# Editing an antibody against a Pseudoalteromonas carrier domain

Let's begin with a serine. It sits between an aspartate and a phenylalanine, in the kind of motif where carrier domains typically receive their phosphopantetheine arm. Our target is a carrier domain-containing protein from Pseudoalteromonas, and our binder is an antibody Fv. Every structure and binding outcome you'll meet is computed rather than measured.

Here is the target: MNSAELKSFFSDFLEQRGVEVAEGDIEQYNFVEEGALDSFELLSMILQIESQFGVKVTPSELMDESNAQLGALINTILAK

And here is the starting antibody: VH: QVQLKQSDAELVKPGASVKISCKASGYDIARFPLHWVKQKPEQGLDWIGYILPGFEFIKYNEKFKDKVTLTADKSSSTASMHLNSLTSEDSAVYFCKRAYKGEEYWGQGTTLTVSS VL: DILMTQSHKFMSTSVGDRVSITCKASQDISYSLAWYQQKPGRSPKVLIYSASRRETGVPDRFTGSGSGTDFTLTISNVQSEDLTDYFCQQRFSSPMTFGVGTKLELK

Predicted structure:
Amino acid sequence: MNSAELKSFFSDFLEQRGVEVAEGDIEQYNFVEEGALDSFELLSMILQIESQFGVKVTPSELMDESNAQLGALINTILAK
Amino acid sequence: QVQLKQSDAELVKPGASVKISCKASGYDIARFPLHWVKQKPEQGLDWIGYILPGFEFIKYNEKFKDKVTLTADKSSSTASMHLNSLTSEDSAVYFCKRAYKGEEYWGQGTTLTVSS
Amino acid sequence: DILMTQSHKFMSTSVGDRVSITCKASQDISYSLAWYQQKPGRSPKVLIYSASRRETGVPDRFTGSGSGTDFTLTISNVQSEDLTDYFCQQRFSSPMTFGVGTKLELK
Repeated sequence: MNSAELKSFFSDFLEQRGVEVAEGDIEQYNFVEEGALDSFELLSMILQIESQFGVKVTPSELMDESNAQLGALINTILAK
Repeated sequence: QVQLKQSDAELVKPGASVKISCKASGYDIARFPLHWVKQKPEQGLDWIGYILPGFEFIKYNEKFKDKVTLTADKSSSTASMHLNSLTSEDSAVYFCKRAYKGEEYWGQGTTLTVSS
Repeated sequence: DILMTQSHKFMSTSVGDRVSITCKASQDISYSLAWYQQKPGRSPKVLIYSASRRETGVPDRFTGSGSGTDFTLTISNVQSEDLTDYFCQQRFSSPMTFGVGTKLELK
């Protein structure tokens, strides 16, 4: 598991749900701030991170302001 | 059909508090972010924040953090915005909206007039 | 906060014309830009999201373009019902912010 894999995961996850973010912009993207995802999509994100990477992310961690930009969230996941 | 119906216009005195409600029909209010927007004719639109009840999450614009409290009641399918310590600067039309994947449903707006 | 600037508060046009309304962001917002229409006494209506994607039911004469900092809403073959207010919104960073609007009026 590395940064590039996680960036690709988030880019694909968002694209499949109608949110286009260029791969070069993915680290700065903040899905929490604009409210782009619904409750089911956020839960699905948590479950897919665990399924693909073996890492548990809680709802509190996912929505925490310190993880608001995907680059920060990726670093949180990598440190687990 | 998704609809958002807001409470009636309010005329209130400075220093009071008010609750503006937004009743959702046609969907589960807990599922989608519900946004609030303030509109003044000369100053345009201000985004206030959103509530995502199903994830127990609220995001405020820092500008409104001490003015506004957002709540939602799933059993009545109603979201509410509480404004405190009203001044004439709070006089505006307030909208709720549900935004998801480019689809937006707006309430009809609630006019708040704060007058001494 | 990201400032959204619409340089023209008013624009004059005629039915059947083509008009372009511009919006500039104070920083790079990628494609995270929406365009709204608002008629007097009504709630805003989203026309375009993600800079160029038309909302369901929005006529093809409305086209959004741009990325980064410079965005354009183009209305081809202007209709009488199009003579109203238009404003942009960035959705890139909190707080989400709006332009002050451009009023499209009959020449």

HC and LC mark the antibody's heavy and light chains, each numbered sequentially; residues without either label belong to the target, including our serine, Ser39. We compare each mutant with the baseline, the best design so far.

## HC p.Leu52Thr and HC p.Tyr100Met

This pair is predicted to be severely damaging. In the baseline, HC Leu52 in CDR-H2 rests against Ser39, while HC Tyr100 in CDR-H3 lies against Asp38 and hydrogen-bonds to Glu41. The mutant has no reliable placement on the target, so we can't read new contacts or divide the blame.

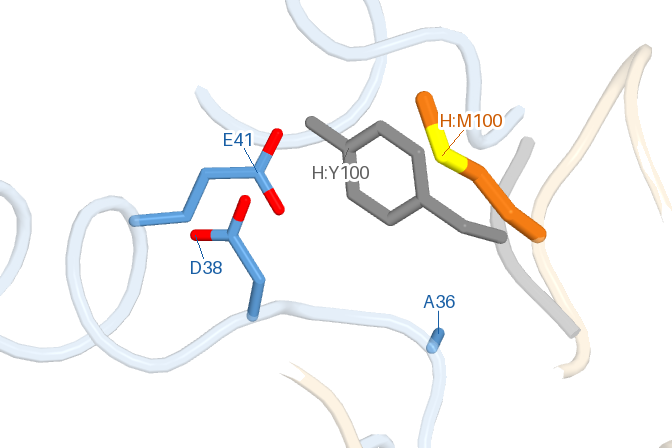
HC p.Tyr100Met is laid onto the earlier pose near Ala36, Asp38 and Glu41, with the old side chain gray, the new one orange and target residues blue. Only one of the repeated predictions is pictured each time, with dashes for its possible hydrogen bonds; the text follows the consensus of the predictions, so the two can differ.

## LC p.Met96Leu

Here we expect a stronger binder. The CDR-L3 methionine only grazes Glu33, and leucine grazes Glu33 and Glu34, which explains little. Nearby, CDR-L1 gains contacts with Ala22 and Asp25, so the benefit may be indirect. This becomes our baseline.

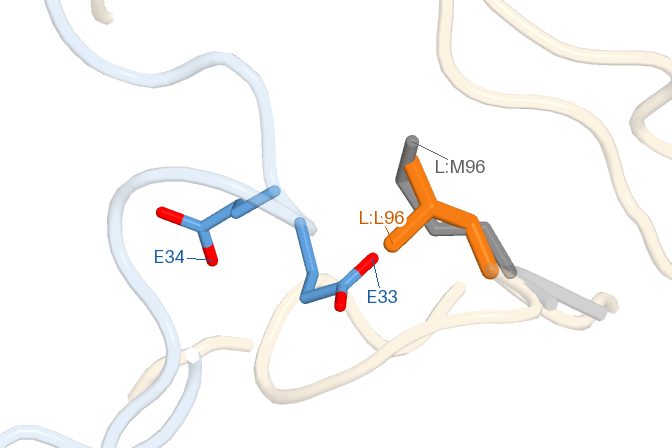
LC p.Met96Leu is shown with Glu33 and Glu34.

## HC p.Tyr100Leu

The mutant is expected to be a much weaker binder. Leucine touches Gly35, giving up the tyrosine's packing on Asp38 and hydrogen bond to Glu41, and the HC Lys59 salt bridge to Glu33 goes too. I infer that this acidic spot suits a ring tipped with a hydrogen-bond donor.

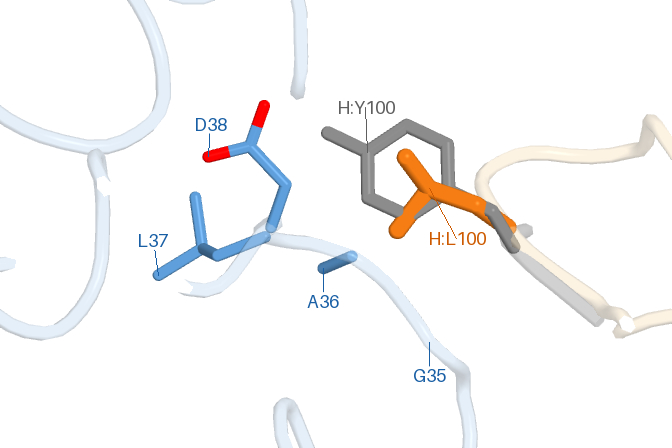
HC p.Tyr100Leu appears with Gly35, Ala36, Leu37 and Asp38, the old binder laid onto the new pose.

## LC p.Phe92Ser

This edit is predicted to be damaging. The CDR-L3 phenylalanine covers Asp25, Gln28 and Tyr29, whereas serine merely brushes Asn30 and Glu33. Hydrogen bonds form elsewhere, but apparently don't repay the lost packing.

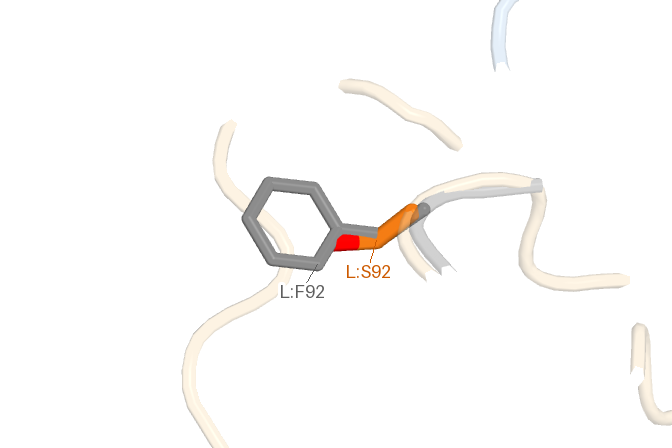
LC p.Phe92Ser is shown with the old binder laid onto the new pose and no target residue close enough to draw.

## LC p.Tyr31Lys

The swap is predicted to be tolerated, with no real change. In CDR-L1, tyrosine against Ala22 becomes lysine against Glu20, without a salt bridge. One peripheral contact seems to replace another, and we keep the baseline.

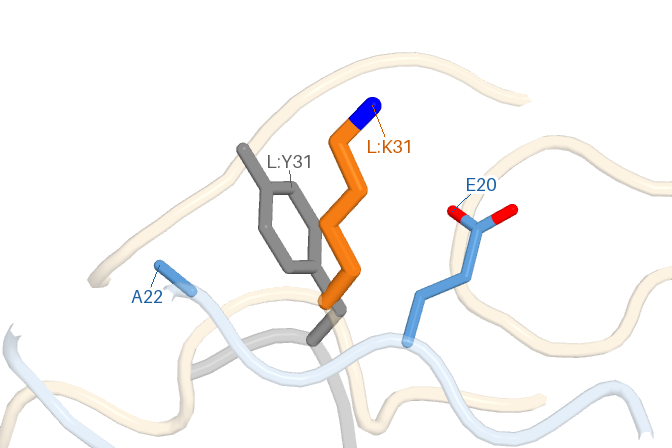
LC p.Tyr31Lys is shown with Glu20 and Ala22.

## HC p.Pro33Gln, LC p.Arg53Asn and LC p.Phe92Ser

Together, these are predicted to be advantageous. In CDR-H1, proline's packing on Gly35 becomes a glutamine hydrogen bond to that residue's backbone. LC Asn53 in CDR-L2 gives up the arginine's salt bridge to Glu20, and LC Ser92 trades ring packing for a backbone hydrogen bond with Asn30.

Notice that the serine edit hurts on its own. The pose shifts here, perhaps accommodating it, but we can't credit any single edit. All three enter the baseline.

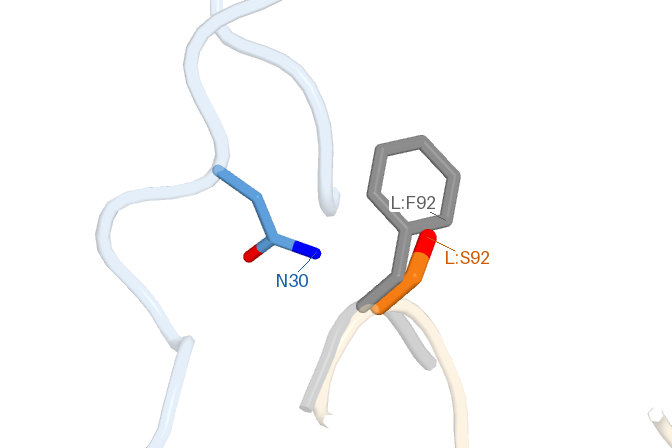
LC p.Phe92Ser appears beside Asn30, with the old binder laid onto the new pose.

## HC p.Phe32Ala, HC p.Lys101Gln and LC p.Ser32Arg

We expect a far weaker binder from this trio. HC Ala32 in CDR-H1 loses the ring's contact with Asp38. HC Gln101 in CDR-H3 keeps the lysine's hydrogen bonds to the Gly35 and Ala36 backbone but, being neutral, loses the Glu41 salt bridge. In CDR-L1, where serine has no steady contact, LC Arg32 just reaches Asn30. The pose shifts, and either HC loss could contribute.

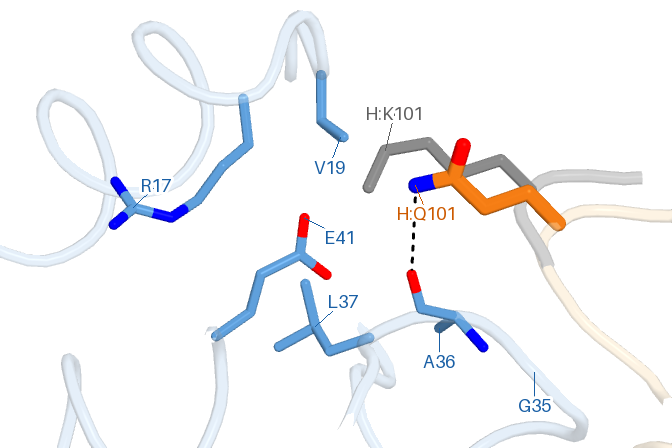
HC p.Lys101Gln is shown among Arg17, Val19, Gly35, Ala36, Leu37 and Glu41.

## HC p.Gln33Val

Valine is predicted to be tolerated, leaving us about level. It loses the hydrogen bond to Gly35 and makes no steady contact, while HC Tyr50 regains packing on Val32. The glutamine's bond therefore looks dispensable, though glutamine stays in the baseline.

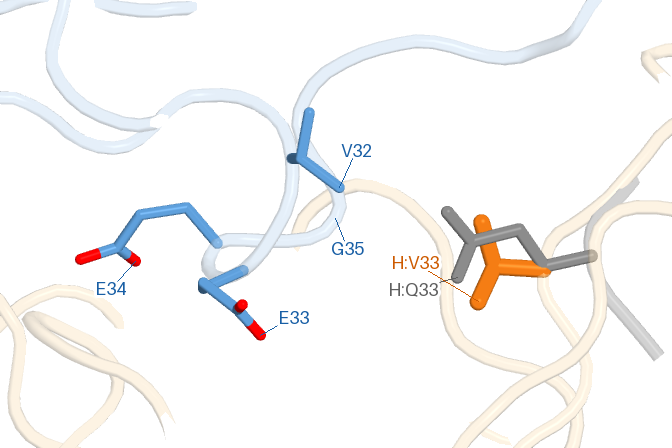
HC p.Gln33Val is shown with Val32, Glu33, Glu34 and Gly35.

## HC p.Leu52Tyr and HC p.Glu104Leu

This mutant is expected to be a weaker binder. HC Tyr52 extends beyond leucine's Ser39 contact to Leu42 and Met63, and hydrogen-bonds to the Leu37 and Ser39 backbone. Yet HC Ala30, HC Arg31 and HC Phe55 each lose a backbone hydrogen bond to Ser39, suggesting crowding. HC position 104 in CDR-H3 makes no steady contact either way, but could act indirectly.

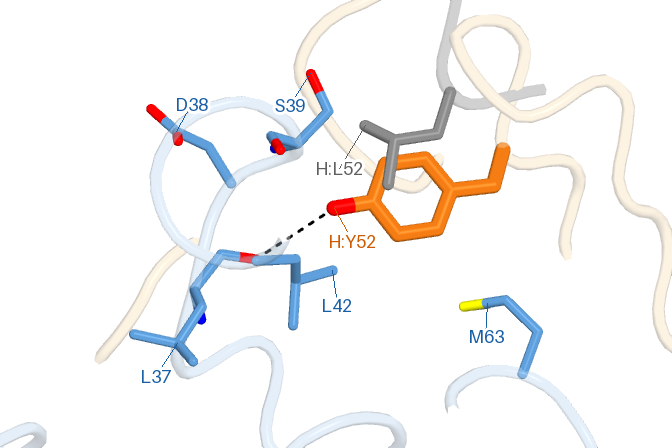
HC p.Leu52Tyr is shown with Leu37, Asp38, Ser39, Leu42 and Met63.

## LC p.Ser92Tyr

Tyrosine here is predicted to be advantageous. It keeps the backbone hydrogen bond to Asn30, adds one to Gln69, and lies against Gln28 and Gln69. HC Lys59 also regains its Glu33 salt bridge. A broad ring probably suits these flat amide groups, and we carry it forward.

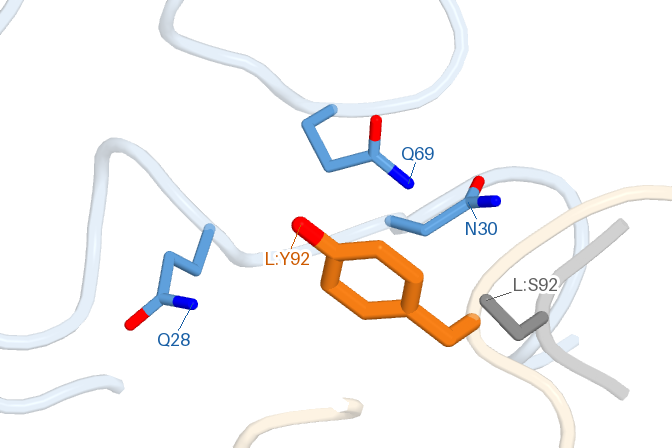
LC p.Ser92Tyr is shown with Gln28, Asn30 and Gln69.

## LC p.Ser94Ile

We predict that this edit is tolerated, without clear gain. The CDR-L3 serine touches Glu65 and makes a backbone hydrogen bond with it; isoleucine loses that bond but leans on both Glu33 and Glu65. The exchange looks even, so serine stays.

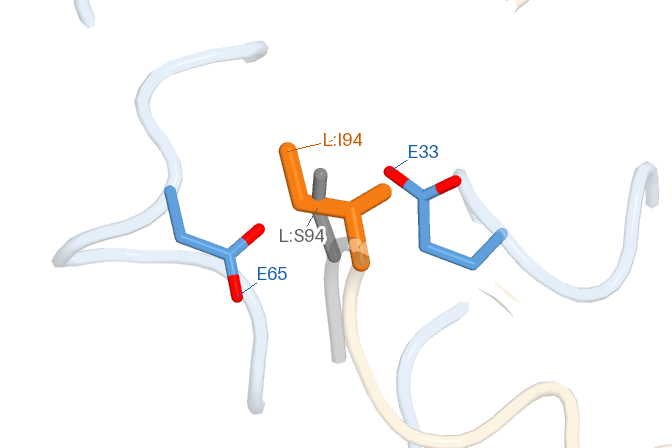
LC p.Ser94Ile is shown with Glu33 and Glu65.

## HC p.Leu52Gly

Glycine is predicted to be highly damaging. Leucine now only skims Ser39, Leu42 and Met63, yet without it the antibody adopts a different pose, with glycine brushing Glu34. Those light contacts hardly explain the loss; perhaps leucine supports the shape of CDR-H2.

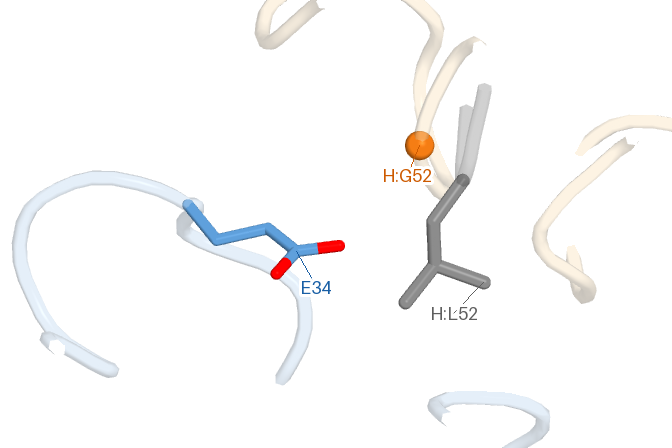
HC p.Leu52Gly appears near Glu34, with the old binder laid onto the new pose.

## HC p.Phe32His and HC p.Gly54Phe

The expectation is a much weaker binder. HC His32 still rests on Asp38, as phenylalanine does, though neighboring HC Arg31 loses its packing there. In CDR-H2, HC Phe54 spreads over Ser39, Phe40 and Leu43, where glycine scarcely reaches Ser39. These contacts alone don't account for the drop.

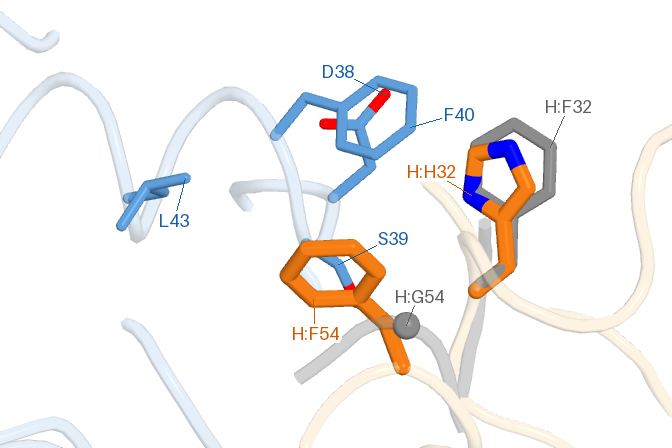
HC p.Gly54Phe and HC p.Phe32His are shown with Asp38, Ser39, Phe40 and Leu43.

## HC p.Gly54Phe

Alone, this edit is expected to give a stronger binder. The ring again covers Ser39, Phe40 and Leu43, plausibly burying hydrophobic helix surface that glycine leaves open, and HC Leu52 settles against Met63. It joins the baseline. This also isolates histidine as the liability in the previous mutant: merely touching Asp38 is apparently not enough.

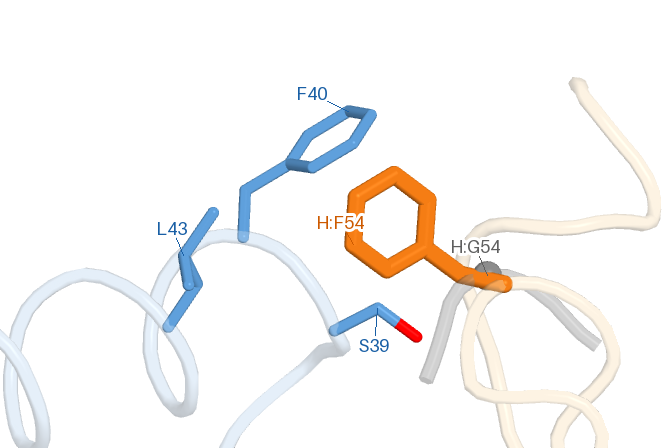
HC p.Gly54Phe is shown with Ser39, Phe40 and Leu43.

## LC p.Ser32Asp and LC p.Ser93Ala

These edits are predicted to be very damaging. LC Ser32 now hydrogen-bonds to Glu34, and aspartate loses that contact. In CDR-L3, LC Ala93 loses serine's faint contacts with Asn30, Glu65 and Gln69. The HC Lys59 salt bridge to Glu33 also breaks. Repulsion between the new aspartate and Glu34 is plausible, although the pair doesn't isolate it.

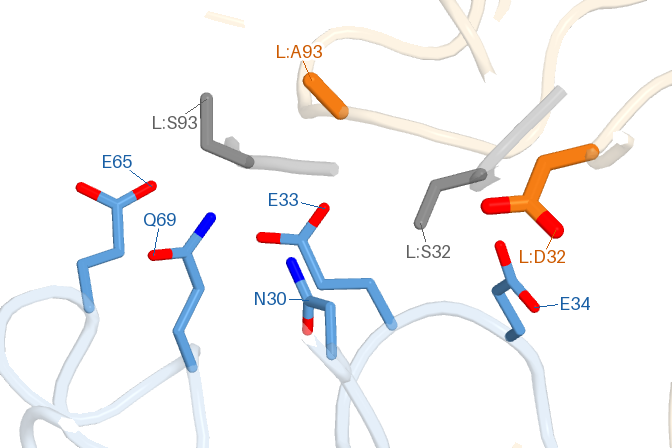
LC p.Ser93Ala and LC p.Ser32Asp are shown with Asn30, Glu33, Glu34, Glu65 and Gln69.

## HC p.Phe32Thr and HC p.Tyr50Phe

We expect this mutant to be a far weaker binder. HC Thr32 retains little of the ring's contact with Asp38. In CDR-H2, HC Phe50 sits against Val32 and Met63, where tyrosine only grazes Val32 and Glu33, but HC Phe54 and HC Phe55 both lose Leu43. I suspect the threonine, since every mutant replacing HC Phe32 fares badly, though the tyrosine's lost hydroxyl may matter too.

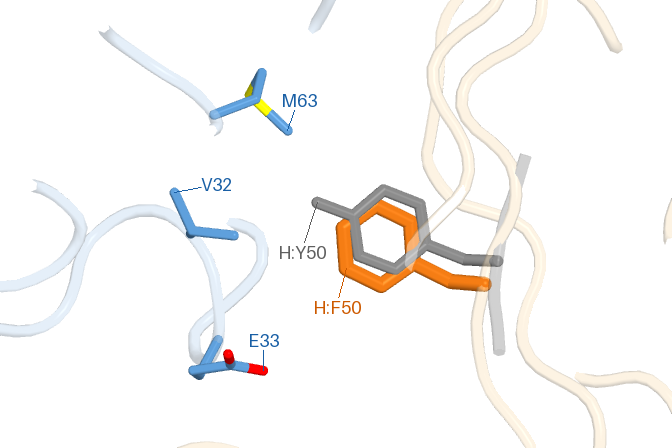
HC p.Tyr50Phe is shown with Val32, Glu33 and Met63.

## HC p.Gln33Phe and LC p.Tyr31Arg

The combination is predicted to be advantageous. HC Gln33, by now hydrogen-bonded to the Val32 backbone, gives way to a ring against Val32, Leu42 and Met63, a hydrophobic patch that valine doesn't engage. LC Arg31 lies against Asp25 as tyrosine does, with a complementary charge but no salt bridge. The ring is an appealing explanation, but neither edit is isolated. Both go forward.

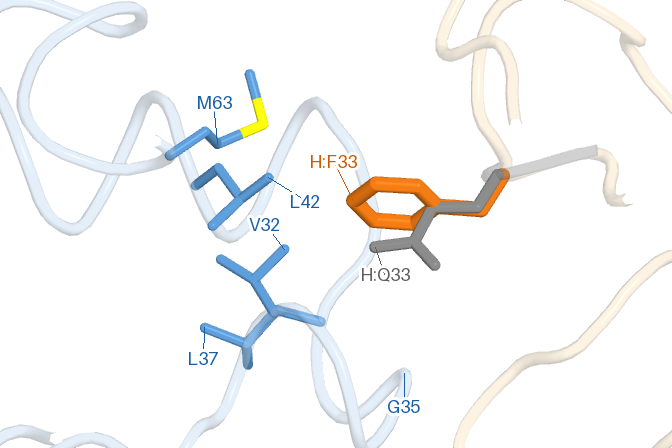
HC p.Gln33Phe is shown with Val32, Gly35, Leu37, Leu42 and Met63.

## LC p.Ser32Gly

Glycine is predicted to be tolerated, changing little. It loses the hydrogen bond to Glu34 and barely reaches that residue. The bond thus seems optional, so its loss alone is unlikely to explain the earlier aspartate mutant. We keep serine.

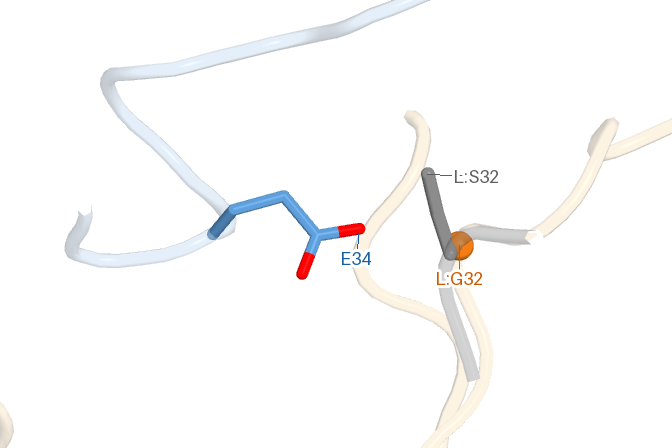
LC p.Ser32Gly is shown with Glu34.

## What this target wants

Our best design is the mutant that adds HC p.Gln33Phe and LC p.Tyr31Arg: VH: QVQLKQSDAELVKPGASVKISCKASGYDIARFFLHWVKQKPEQGLDWIGYILPFFEFIKYNEKFKDKVTLTADKSSSTASMHLNSLTSEDSAVYFCKRAYKGEEYWGQGTTLTVSS VL: DILMTQSHKFMSTSVGDRVSITCKASQDISRSLAWYQQKPGRSPKVLIYSASNRETGVPDRFTGSGSGTDFTLTISNVQSEDLTDYFCQQRYSSPLTFGVGTKLELK

Relative to the start, it carries HC p.Pro33Phe and p.Gly54Phe, plus LC p.Tyr31Arg, p.Arg53Asn, p.Phe92Tyr and p.Met96Leu. It is expected to be a much stronger binder, with a confidently modelled interface.

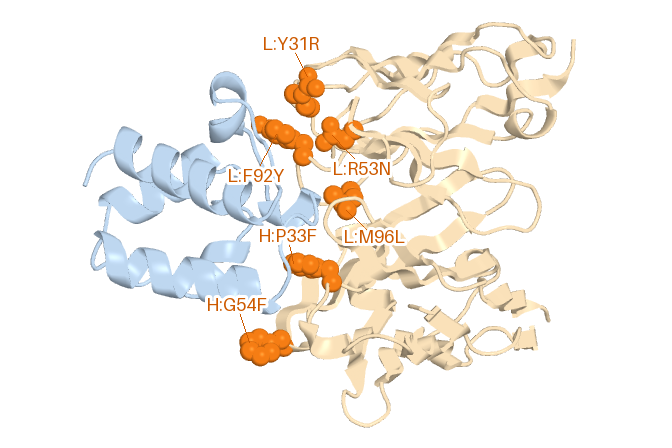
The final complex shows the target in pale blue, the binder in pale orange and side chains that differ from the start as orange spheres.

So what should you take away? The predictions favor aromatic cover for the hydrophobic surface formed by Val32, Phe40, Leu42, Leu43, Pro59 and Met63. HC Phe33, HC Phe54, HC Phe55 and HC Phe57 supply it, with leucine preferred at HC position 52.

Around Asp38 and Glu41, they favor keeping the rings of HC Phe32 and HC Tyr100, including the tyrosine's hydroxyl. Positive side chains complement the acids: HC Arg31 meets Asp38 and also hydrogen-bonds to Ser39, HC Lys101 meets Glu41, and HC Lys59 meets Glu33 and Glu65. On the light chain, the predictions favor LC Tyr92 against the glutamines and LC Leu96 beside Glu33, with some latitude at LC positions 31 and 94.

Finally, they argue against replacing HC Phe32 or HC Tyr100 and against stripping away HC Leu52. More tentatively, avoid crowding Ser39 from that position or placing an acid opposite Glu34.